Target, vertebrate Tribbles homolog 2: MNIQLSNPINISRYGRSRHKATDFEELGLSCLRTTESSQSFSPNLGSPSPPETPDSSHCISCIGNYLLLEPLEGDHVFRAAHLHTGEELVCKVFEIGIYQESLAAYFSLGRHEHINQVVEVLLGEKRAYVFFERSHGDMHSFVRTCKKLREDEAARLFRQIASAVAHCHDNGVVLRDLKLRKFVFRNEDRSLVKLESLEDTYILEGNDDSLSEKHGCPAYVSPEILNASGSYSGKAADVWSLGVMLYTILVGRYPFHDVEPSSLFSKIRRGHFSIPENLTPKAKCLIRSILRREPAERLTSREILEHPWFLSSGAAGGAMVQGRGEQEQTVPEVNMEEELDQFFS

Starting minibinder, 90 residues: MENLEKMSIEELIEKLKELIEKGEDNGKGYSAALGIKMKEEDDIIAIIAELAKKNPKIKEVDLFSAFDSSNRKKYLFEVVEEIEEIVKES

The predicted pose of the binder on its target:
């Protein structure tokens, strides 16, 4: 046991290699200082136990340089604090035998400002304790509170969401369970979002993105996943979920909606949805370019980022949001939008 | 389940709260493994479907994301709050 503080490892530097899931062990051996069965941080405390059981929630545990505090989610996600800096963190607890598999995507991706990053991994006898920076609420709750977002704010946030997904896709990672709740704010003013979790992802071997296992929240699931018996493009299914997210951010409701599962799935399979008239033509074009029943017709995640909606949202917002947000959009050569009229007219 | 169509909106909401309180947080529900569901989810869906017949705006609540979480009780009670707000606006 060691109450002496040591500098945390920034695992994001070491674990972003696409080559090795085993890099943890080399990194862990040199930098990890933990024993979940060792003494508490405070010598005056009775005998606080590690948080290996939810039933001992009135105990405070010290794992390396961190205090594990109250649970945030189920029995495996906890609020944590760094002993020296007081920095609040999130700790996810994994079984020691499966943590490498659970974290593989975090280490196969490079660093990205809109994807959650592992701050440190500490290994105990039975558990792996994985630390992340705290978050400040999620996109689902934010959109619900606001009812919907203006296009300029939506564009700023959705660009970050699409950027995270494009990074994953470029590095052979399919997300499988995209939804607004997967994106959390990095800061209190809600200007920065990050993808909170990569633990439900699938790491592709090569360029073939065919998957067969059904995944996803029903409201976000693509029509081809519902067709049960075959493979589907994992990246195209992710893009469909991005389209549901975009629509929901802008409209304040799902494009396909019912509380009865069979009715919901029937609506998704038909692929019919309506777009409010008050959205700009470029917003409507982007939504329609993503929410295509045929997966091959959808934009890729990278093509979404290149869509003119992200450039012109300041122009539409400029008429309505003058004096509000200083959009750095200087587009002196923006003459006429062209690429999207086939979807609006 | 009882004859739900004869219950008032207020009675359905109270029954919904009782079912959520009895449930467990560790079920998977309709989440990433589509086609796996649990009995308690069917009962919750049935009550919300009846509420939606009485007030069609209730179809808009985000039910299935709540089932897809280890914090499902918290999120299901948030769905109840959304239902109550819709009813209040009616």
């Amino acid at each position: 046991m060691n109450i002496q503080l040591s500098n945390p490892i920034n695992i994001s530097r070491y674990g972003r290699s696409r080559h090795k899931a085993t890099d943890f062990e080399e990194l862990g051996l040199s930098c990890l200082r933990t024993t979940e069965s060792s003494q508490s941080f405070s010598p005056n405390l009775g005998s606080p136990s590690p948080p290996e059981t939810p039933d001992s929630s009135h105990c405070i545990s010290c794992i390396g340089n961190y205090l594990l505090l109250e649970p945030l989610e189920g029995d495996h996600v906890f609020r944590a604090a760094h002993l020296h800096t007081g920095e609040e963190l999130v700790c996810k607890v994994f079984e020691i035998g499966i943590y490498q598999e659970s974290l593989a995507a975090y280490f196969s991706l490079g660093r990205h400002e809109h994807i959650n990053q592992v701050v440190e991994v500490l290994l105990g006898e039975k558990r792996a304790y994985v630390f992340f920076e705290r978050s400040h609420g999620d996109m689902h709750s934010f959109v619900r509170t606001c009812k919907k977002l203006r296009e300029d704010e939506a564009a700023r946030l959705f660009r970050q969401i699409a950027s995270a997904v494009a990074h994953c896709h470029d590095n052979g990672v399919v997300l499988r369970d995209l939804k607004l709740r997967k994106f959390v704010f990095r800061n209190e003013d809600r200007s920065l979002v990050k993808l909170e979790s990569l633990e439900d992802t699938y790491i592709l071997e090569g360029n073939d993105d065919s998957l067969s296992e059904k995944h996803g929240c029903p409201a976000y699931v693509s029509p081809e996943i519902l067709n049960a018996s075959g493979s589907y493009s994992g990246k195209a299914a992710d893009v469909w979920s991005l389209g549901v997210m975009l629509y929901t951010i802008l409209v304040g409701r799902y494009p396909f909606h019912d509380v009865e599962p069979s009715s919901l799935f029937s609506k998704i399979r038909r692929g019919h949805f309506s777009i409010p008239e008050n959205l700009t033509p470029k917003a409507k074009c982007l939504i329609r370019s993503i929410l295509r029943r045929e997966p091959a017709e959808r934009l890729t995640s990278r093509e979404i980022l290149e869509h003119p909606w992200f450039l012109s949202s300041g122009a539409a917002g400029g008429a309505m949001v003058q004096g509000r947000g200083e959009q750095e959009q200087t587009v002196p050569e923006v003459n006429m939008e062209e690429e999207l009229d086939q979807f609006f007219s | 389940m009882e004859n739900l169509e004869k219950m008032s909106i207020e009675e359905l909401i109270e029954k919904l709260k009782e079912l959520i309180e009895k449930g467990e947080d560790n079920g998977k529900g309709y989440s990433a493994a589509l086609g796996i569901k649990m009995k308690e989810e069917d009962d919750i869906i049935a009550i919300i479907a009846e509420l939606a017949k009485k007030n069609p705006k209730i179809k808009e609540v985000d039910l299935f994301s709540a089932f897809d979480s280890s914090n499902r009780k918290k999120y299901l009670f948030e769905v109840v709050e959304e239902i109550e707000e819709i009813v209040k606006e009616s």

The target site combines a nonpolar patch (Pro218, Val259, Pro261, Leu264), acidic loop residues (Asp258, Glu260) and basic side chains (Arg144, Lys179, Arg181, Arg253). Every structure and binding outcome here comes from computation, not experiment. Mutations are always in the binder, and the starting design is the first lead.

## Candidate 1: positions 30 and 58

With p.Tyr30Phe and p.Ile58Val, the design ranks far lower than the start. Binder Tyr30 rests against target Pro218, whereas Phe30, lacking the hydroxyl, finds no lasting partner. Position 58 only grazes target Val259 either way. The lost loop contact is the likelier cause, though neither mutation is tested alone.

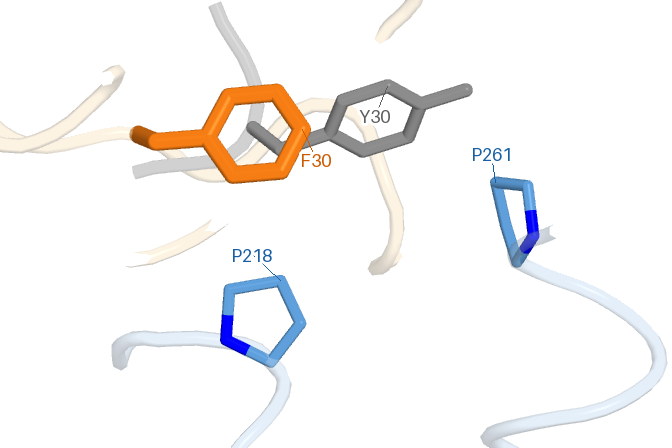
Close-up of p.Tyr30Phe near target Pro218 and Pro261, with the old side chain gray, the new one orange and target residues blue. Throughout, dashed lines are the polar contacts of just the one model drawn; the description keeps to bonds found in a majority of the models.

## Candidate 2: positions 61 and 63

The calculation strongly disfavors p.Val61Thr with p.Leu63Phe. In the current lead, the Val61 backbone hydrogen-bonds to target His257, and Leu63 brushes target Val259. The candidate has no reliable modelled placement, so contacts cannot show whether added polarity or added bulk is responsible.

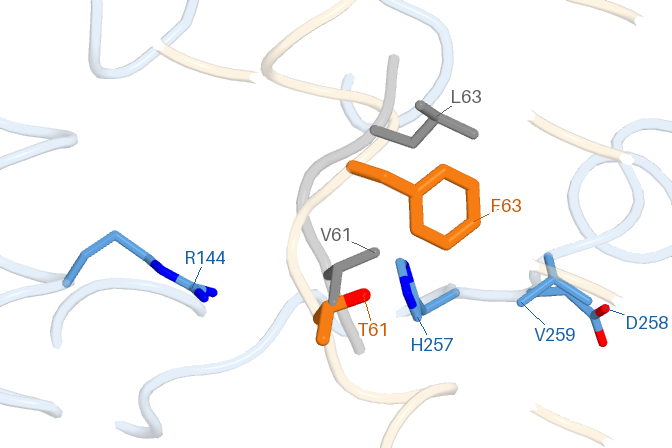
p.Val61Thr and p.Leu63Phe beside target His257, Asp258 and Val259.

## Candidate 3: positions 31 and 52

Pairing p.Ser31Asp with p.Ala52Ser ranks lower. Both positions remain peripheral: binder residue 31 skims the target loop around Gly216, and residue 52 skims target Val259. These faint contacts do not explain the decline.

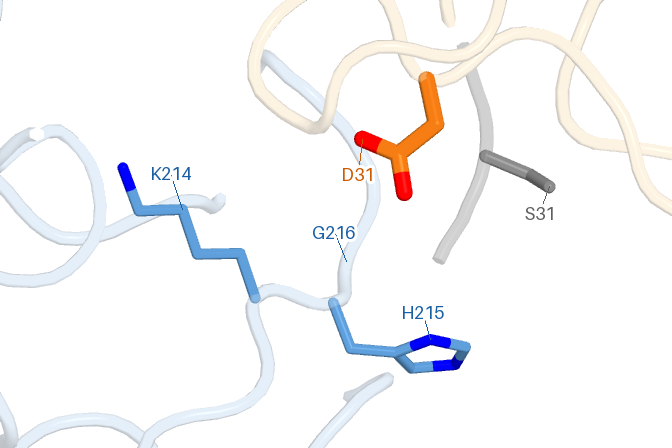
p.Ser31Asp beside target Lys214, His215 and Gly216.

## Candidate 4: positions 49 and 59

The mutations p.Ala49Val and p.Lys59Arg rank higher, and both enter the current lead. In helix 2, the larger Val49 adds target Val259 to alanine's contact with target Glu260. In helix 3, Lys59 offers a backbone hydrogen bond to target His257; Arg59 instead forms salt bridges with target Asp258 and Glu260 and a hydrogen bond to Ser263. Arginine's broad charged group suits this acidic loop, but either mutation may contribute.

The binder also shifts, and its Asp62 trades target His140 and Tyr254 for a salt bridge with Arg144.

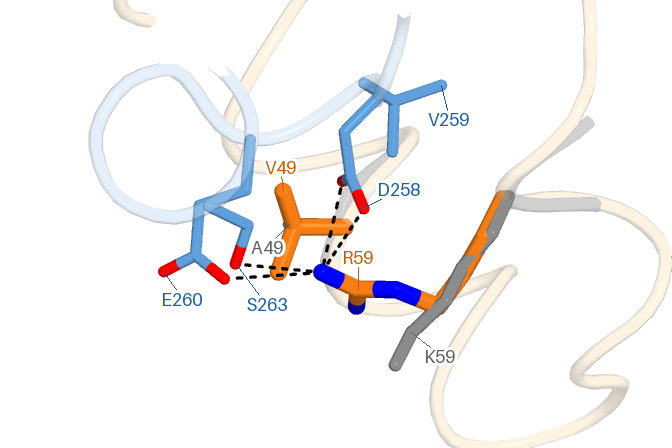
p.Lys59Arg and p.Ala49Val with target Asp258, Val259, Glu260 and Ser263, the old binder overlaid on the new pose.

## Candidate 5: positions 32, 38 and 65

Together, p.Ala32Gly, p.Met38Asn and p.Ser65Phe are favored by the calculation, and all are carried forward. Ser65, in helix 4, hydrogen-bonds to target His140 and Arg144 and touches Tyr254. Phe65 keeps only the backbone bond to His140 but packs against all three. Their flat groups plausibly suit an aromatic ring.

Binder Gly32 hardly reaches the target and Asn38 makes no steady contact, although neighboring Ala33 now meets target Cys217, so the loop may share the credit.

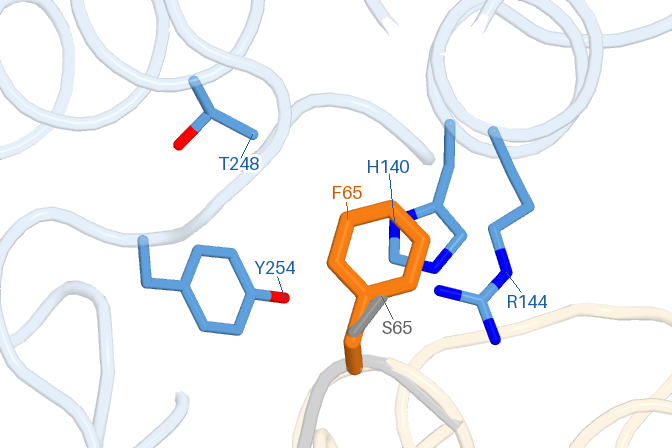
p.Ser65Phe among target His140, Arg144, Thr248 and Tyr254.

## Candidate 6: positions 61 and 75

A candidate carrying p.Val61Phe and p.Tyr75Trp ranks much lower. Trp75 lies against target Arg144 as tyrosine does, and Phe61, like valine, makes only glancing contacts. Nearby, binder Glu60 loses its hydrogen bond to target His257, and binder Asp62 loses salt bridges to target Arg144 and Arg253. The larger rings may disturb this polar network.

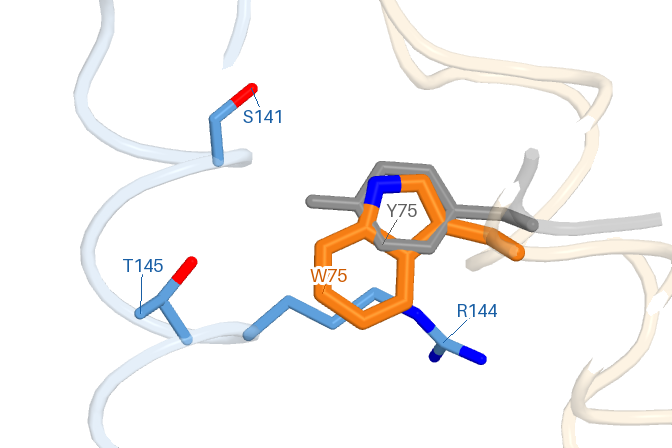
p.Tyr75Trp near target Ser141, Arg144 and Thr145.

## Candidate 7: positions 27 and 60

Introducing p.Gly27Ser and p.Glu60Gln leaves the ranking essentially unchanged, and the current lead stays. Ser27 loses glycine's backbone bond to target Arg181. Glu60 bonds to target Arg253 and His257, while Gln60 reaches only His257. New backbone bonds from binder residues 59 and 61 to that histidine may offset these losses and Arg59's release of target Glu260 and Ser263.

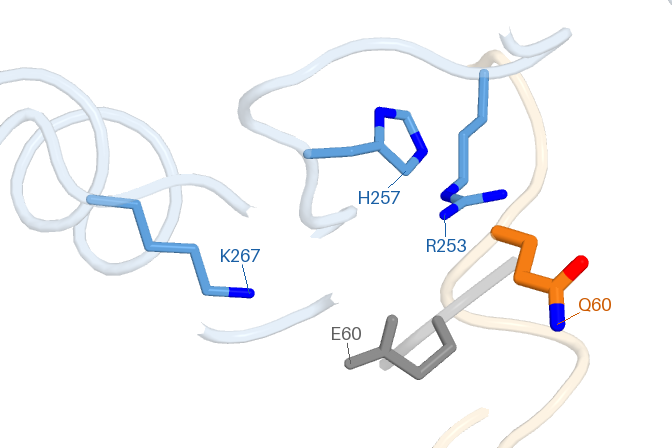
p.Glu60Gln with target Arg253, His257 and Lys267.

## Candidate 8: positions 60 and 78

When p.Glu60Gln accompanies p.Glu78Leu, the design ranks far lower and cannot be placed with confidence. Leucine cannot form the salt bridge that Glu78, in helix 5, makes with target Arg144. Since Gln60 is tolerated in candidate 7, suspicion falls on position 78, or on removing both negative charges together.

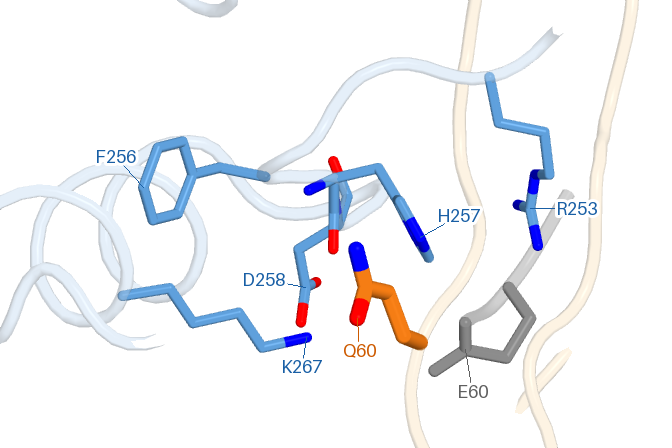
p.Glu60Gln near target Arg253, His257 and Asp258, overlaid on the earlier pose.

## Candidate 9: positions 33, 59 and 64

The combination of p.Ala33Gly, p.Arg59Pro and p.Phe64Leu is heavily disfavored, and its position on the target is uncertain. Gly33 removes a methyl group near target Gly216 and Cys217. Pro59 removes the charge facing target Asp258 and Glu260 and may distort helix 3. Leu64 replaces a ring that covers target Pro218 and Leu264. Any of these could matter.

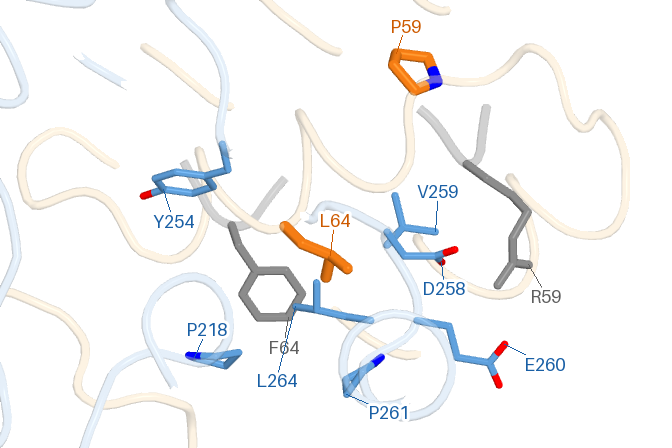
p.Phe64Leu and p.Arg59Pro near target Pro218, Asp258, Glu260 and Leu264, overlaid on the earlier pose.

## Candidate 10: positions 33 and 63

With p.Ala33Gln and p.Leu63Tyr, the design ranks much lower. Gln33 gains a hydrogen bond to target Asp177 but gives up alanine's backbone bond to target Gly216 and packing on Cys217. Tyr63 retains leucine's contact with target Val259 and bonds to its backbone. Meanwhile, binder Val49 leaves that valine, and binder Glu60 releases target Arg253 and His257. The new bonds apparently fail to repay the displaced contacts.

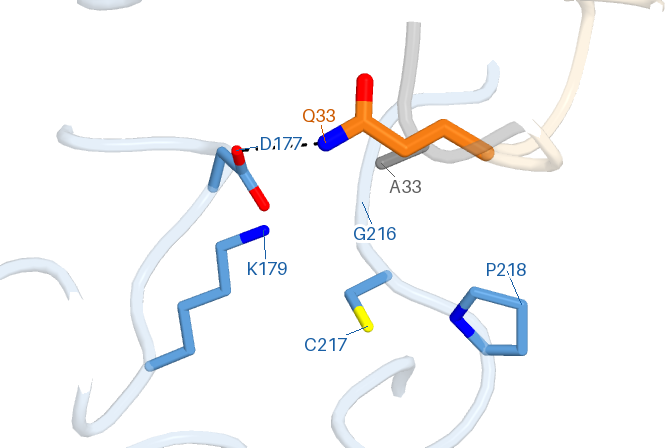
p.Ala33Gln near target Asp177, Gly216 and Cys217.

## Candidate 11: positions 60 and 75

The calculation strongly disfavors p.Glu60Phe with p.Tyr75Arg. The binder adopts a different pose, where neither new residue holds a target contact. Phenylalanine's side chain cannot replace glutamate's hydrogen bonding to target His257, and arginine brings like charge to where Tyr75 packs against target Arg144. Either could destabilize the earlier arrangement.

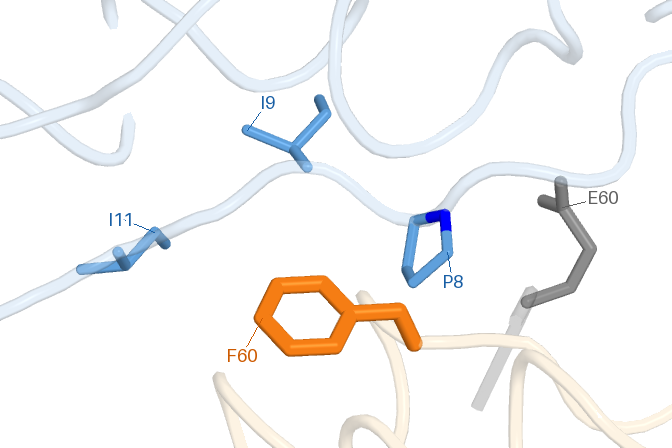
p.Glu60Phe with target Pro8, Ile9 and Ile11, the old binder overlaid on the new pose.

## Candidate 12: positions 52, 60 and 62

Combining p.Ala52Tyr, p.Glu60His and p.Asp62Gln ranks far lower, with no dependable pose. The change at 62 removes the carboxylate that bridges target Arg144 and Arg253, and His60 removes a second acid nearby. Poorer charge pairing is a plausible cause, as is crowding by Tyr52 beside target Val259.

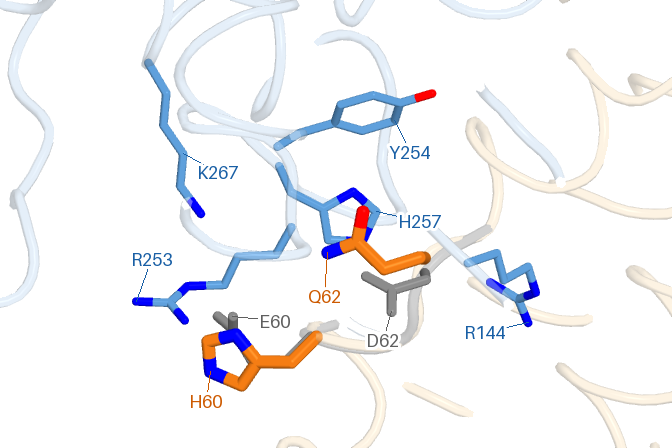
p.Asp62Gln and p.Glu60His near target Arg144, Arg253 and His257.

## Candidate 13: positions 33 and 70

The loop mutations p.Ala33Lys and p.Ser70Tyr rank higher, and both join the current lead. Lys33 exchanges alanine's contacts with target Gly216 and Cys217 for a salt bridge to target Asp200. Ser70 hydrogen-bonds to target Asp138; Tyr70 packs against Asp138 and Arg181 and bonds to the latter's backbone. Binder Asn26 and Lys28 also settle against target Gly74. Both longer side chains seem to extend the interface, though their contributions cannot be separated.

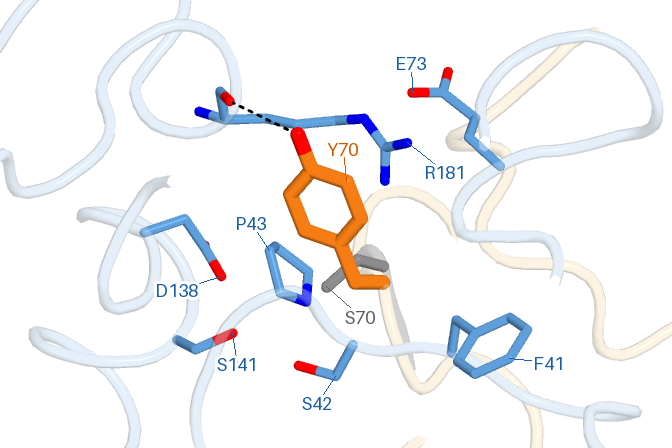
p.Ser70Tyr near target Glu73, Asp138, Ser141 and Arg181.

## Candidate 14: positions 60 and 67

Adding p.Glu60Asp and p.Phe67Leu makes no appreciable difference to the ranking, so neither is kept. The shorter Asp60 loses glutamate's bond to target His257 but preserves the salt bridge and backbone bond to target Arg253. Position 67 has no steady target contact with either side chain, which may explain its tolerance.

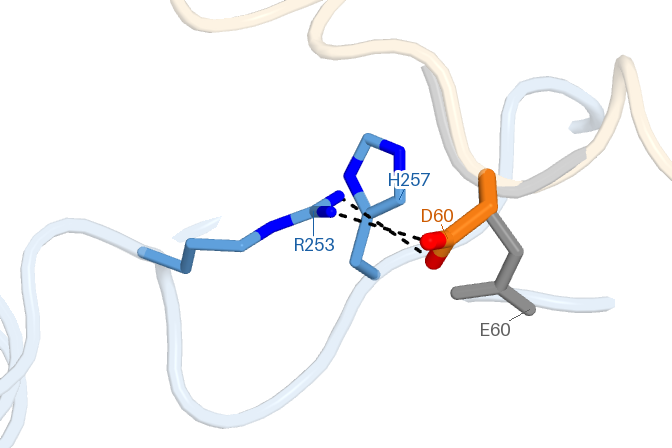
p.Glu60Asp beside target Arg253 and His257.

## Candidate 15: positions 27, 61 and 64

A design with p.Gly27His, p.Val61Phe and p.Phe64Tyr ranks far lower. His27 preserves the backbone bond to target Arg181, but binder Asn26 and Lys28 leave target Gly74. Phe61 again only grazes the target. Tyr64 keeps target Leu264 while swapping Val259 and Pro261 for Pro218. Its hydroxyl may suit this nonpolar patch poorly, although Phe61 also appears in the disfavored candidate 6.

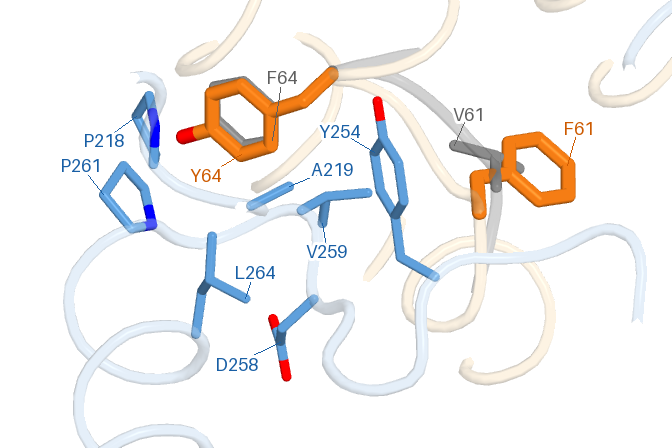
p.Phe64Tyr and p.Val61Phe near target Pro218, Val259, Pro261 and Leu264.

## The resulting design

Candidate 13 is the best overall, ranking far higher than the start, with a confidently predicted interface. It carries p.Ala32Gly, p.Ala33Lys, p.Met38Asn, p.Ala49Val, p.Lys59Arg, p.Ser65Phe and p.Ser70Tyr.

Final sequence: MENLEKMSIEELIEKLKELIEKGEDNGKGYSGKLGIKNKEEDDIIAIIVELAKKNPKIREVDLFFAFDSYNRKKYLFEVVEEIEEIVKES

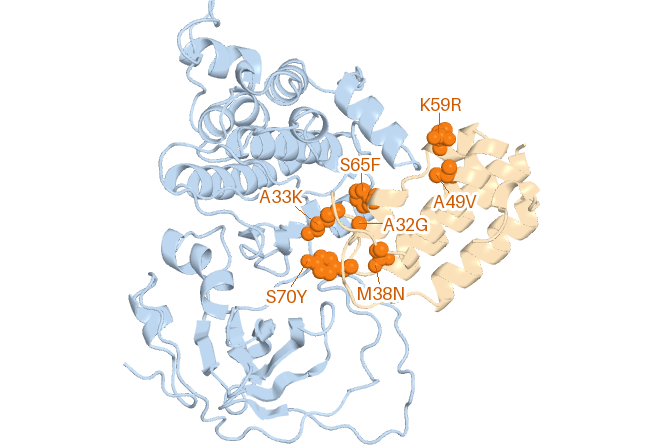
The final complex, with the target pale blue, the binder pale orange and side chains that differ from the start as orange spheres.

Because mutations arrive in groups, preferences at single positions remain inferences. The predictions favor nonpolar binder residues (Ile45, Ile48, Val49, Leu63, Phe64) over target Val259, Pro261 and Leu264. They also favor aromatic rings: Tyr30 on target Pro218, Phe65 against target His140, Arg144 and Tyr254, Tyr70 on target Arg181, and Tyr75 on target Arg144.

Around this packing, the favored designs match charges. Binder Arg59 faces target Asp258 and Glu260, and binder Lys33 faces target Asp200. Binder acids at 62, 68 and 78 meet target Arg253, Lys179 and Arg144, respectively. Position 60 accepts glutamate, aspartate or glutamine in the combinations tried.

The calculation disfavors candidates that put rings at binder positions 60, 61 or 63, remove the acid at 62 or 78, introduce proline at 59, or replace Tyr30, Phe64 or Tyr75.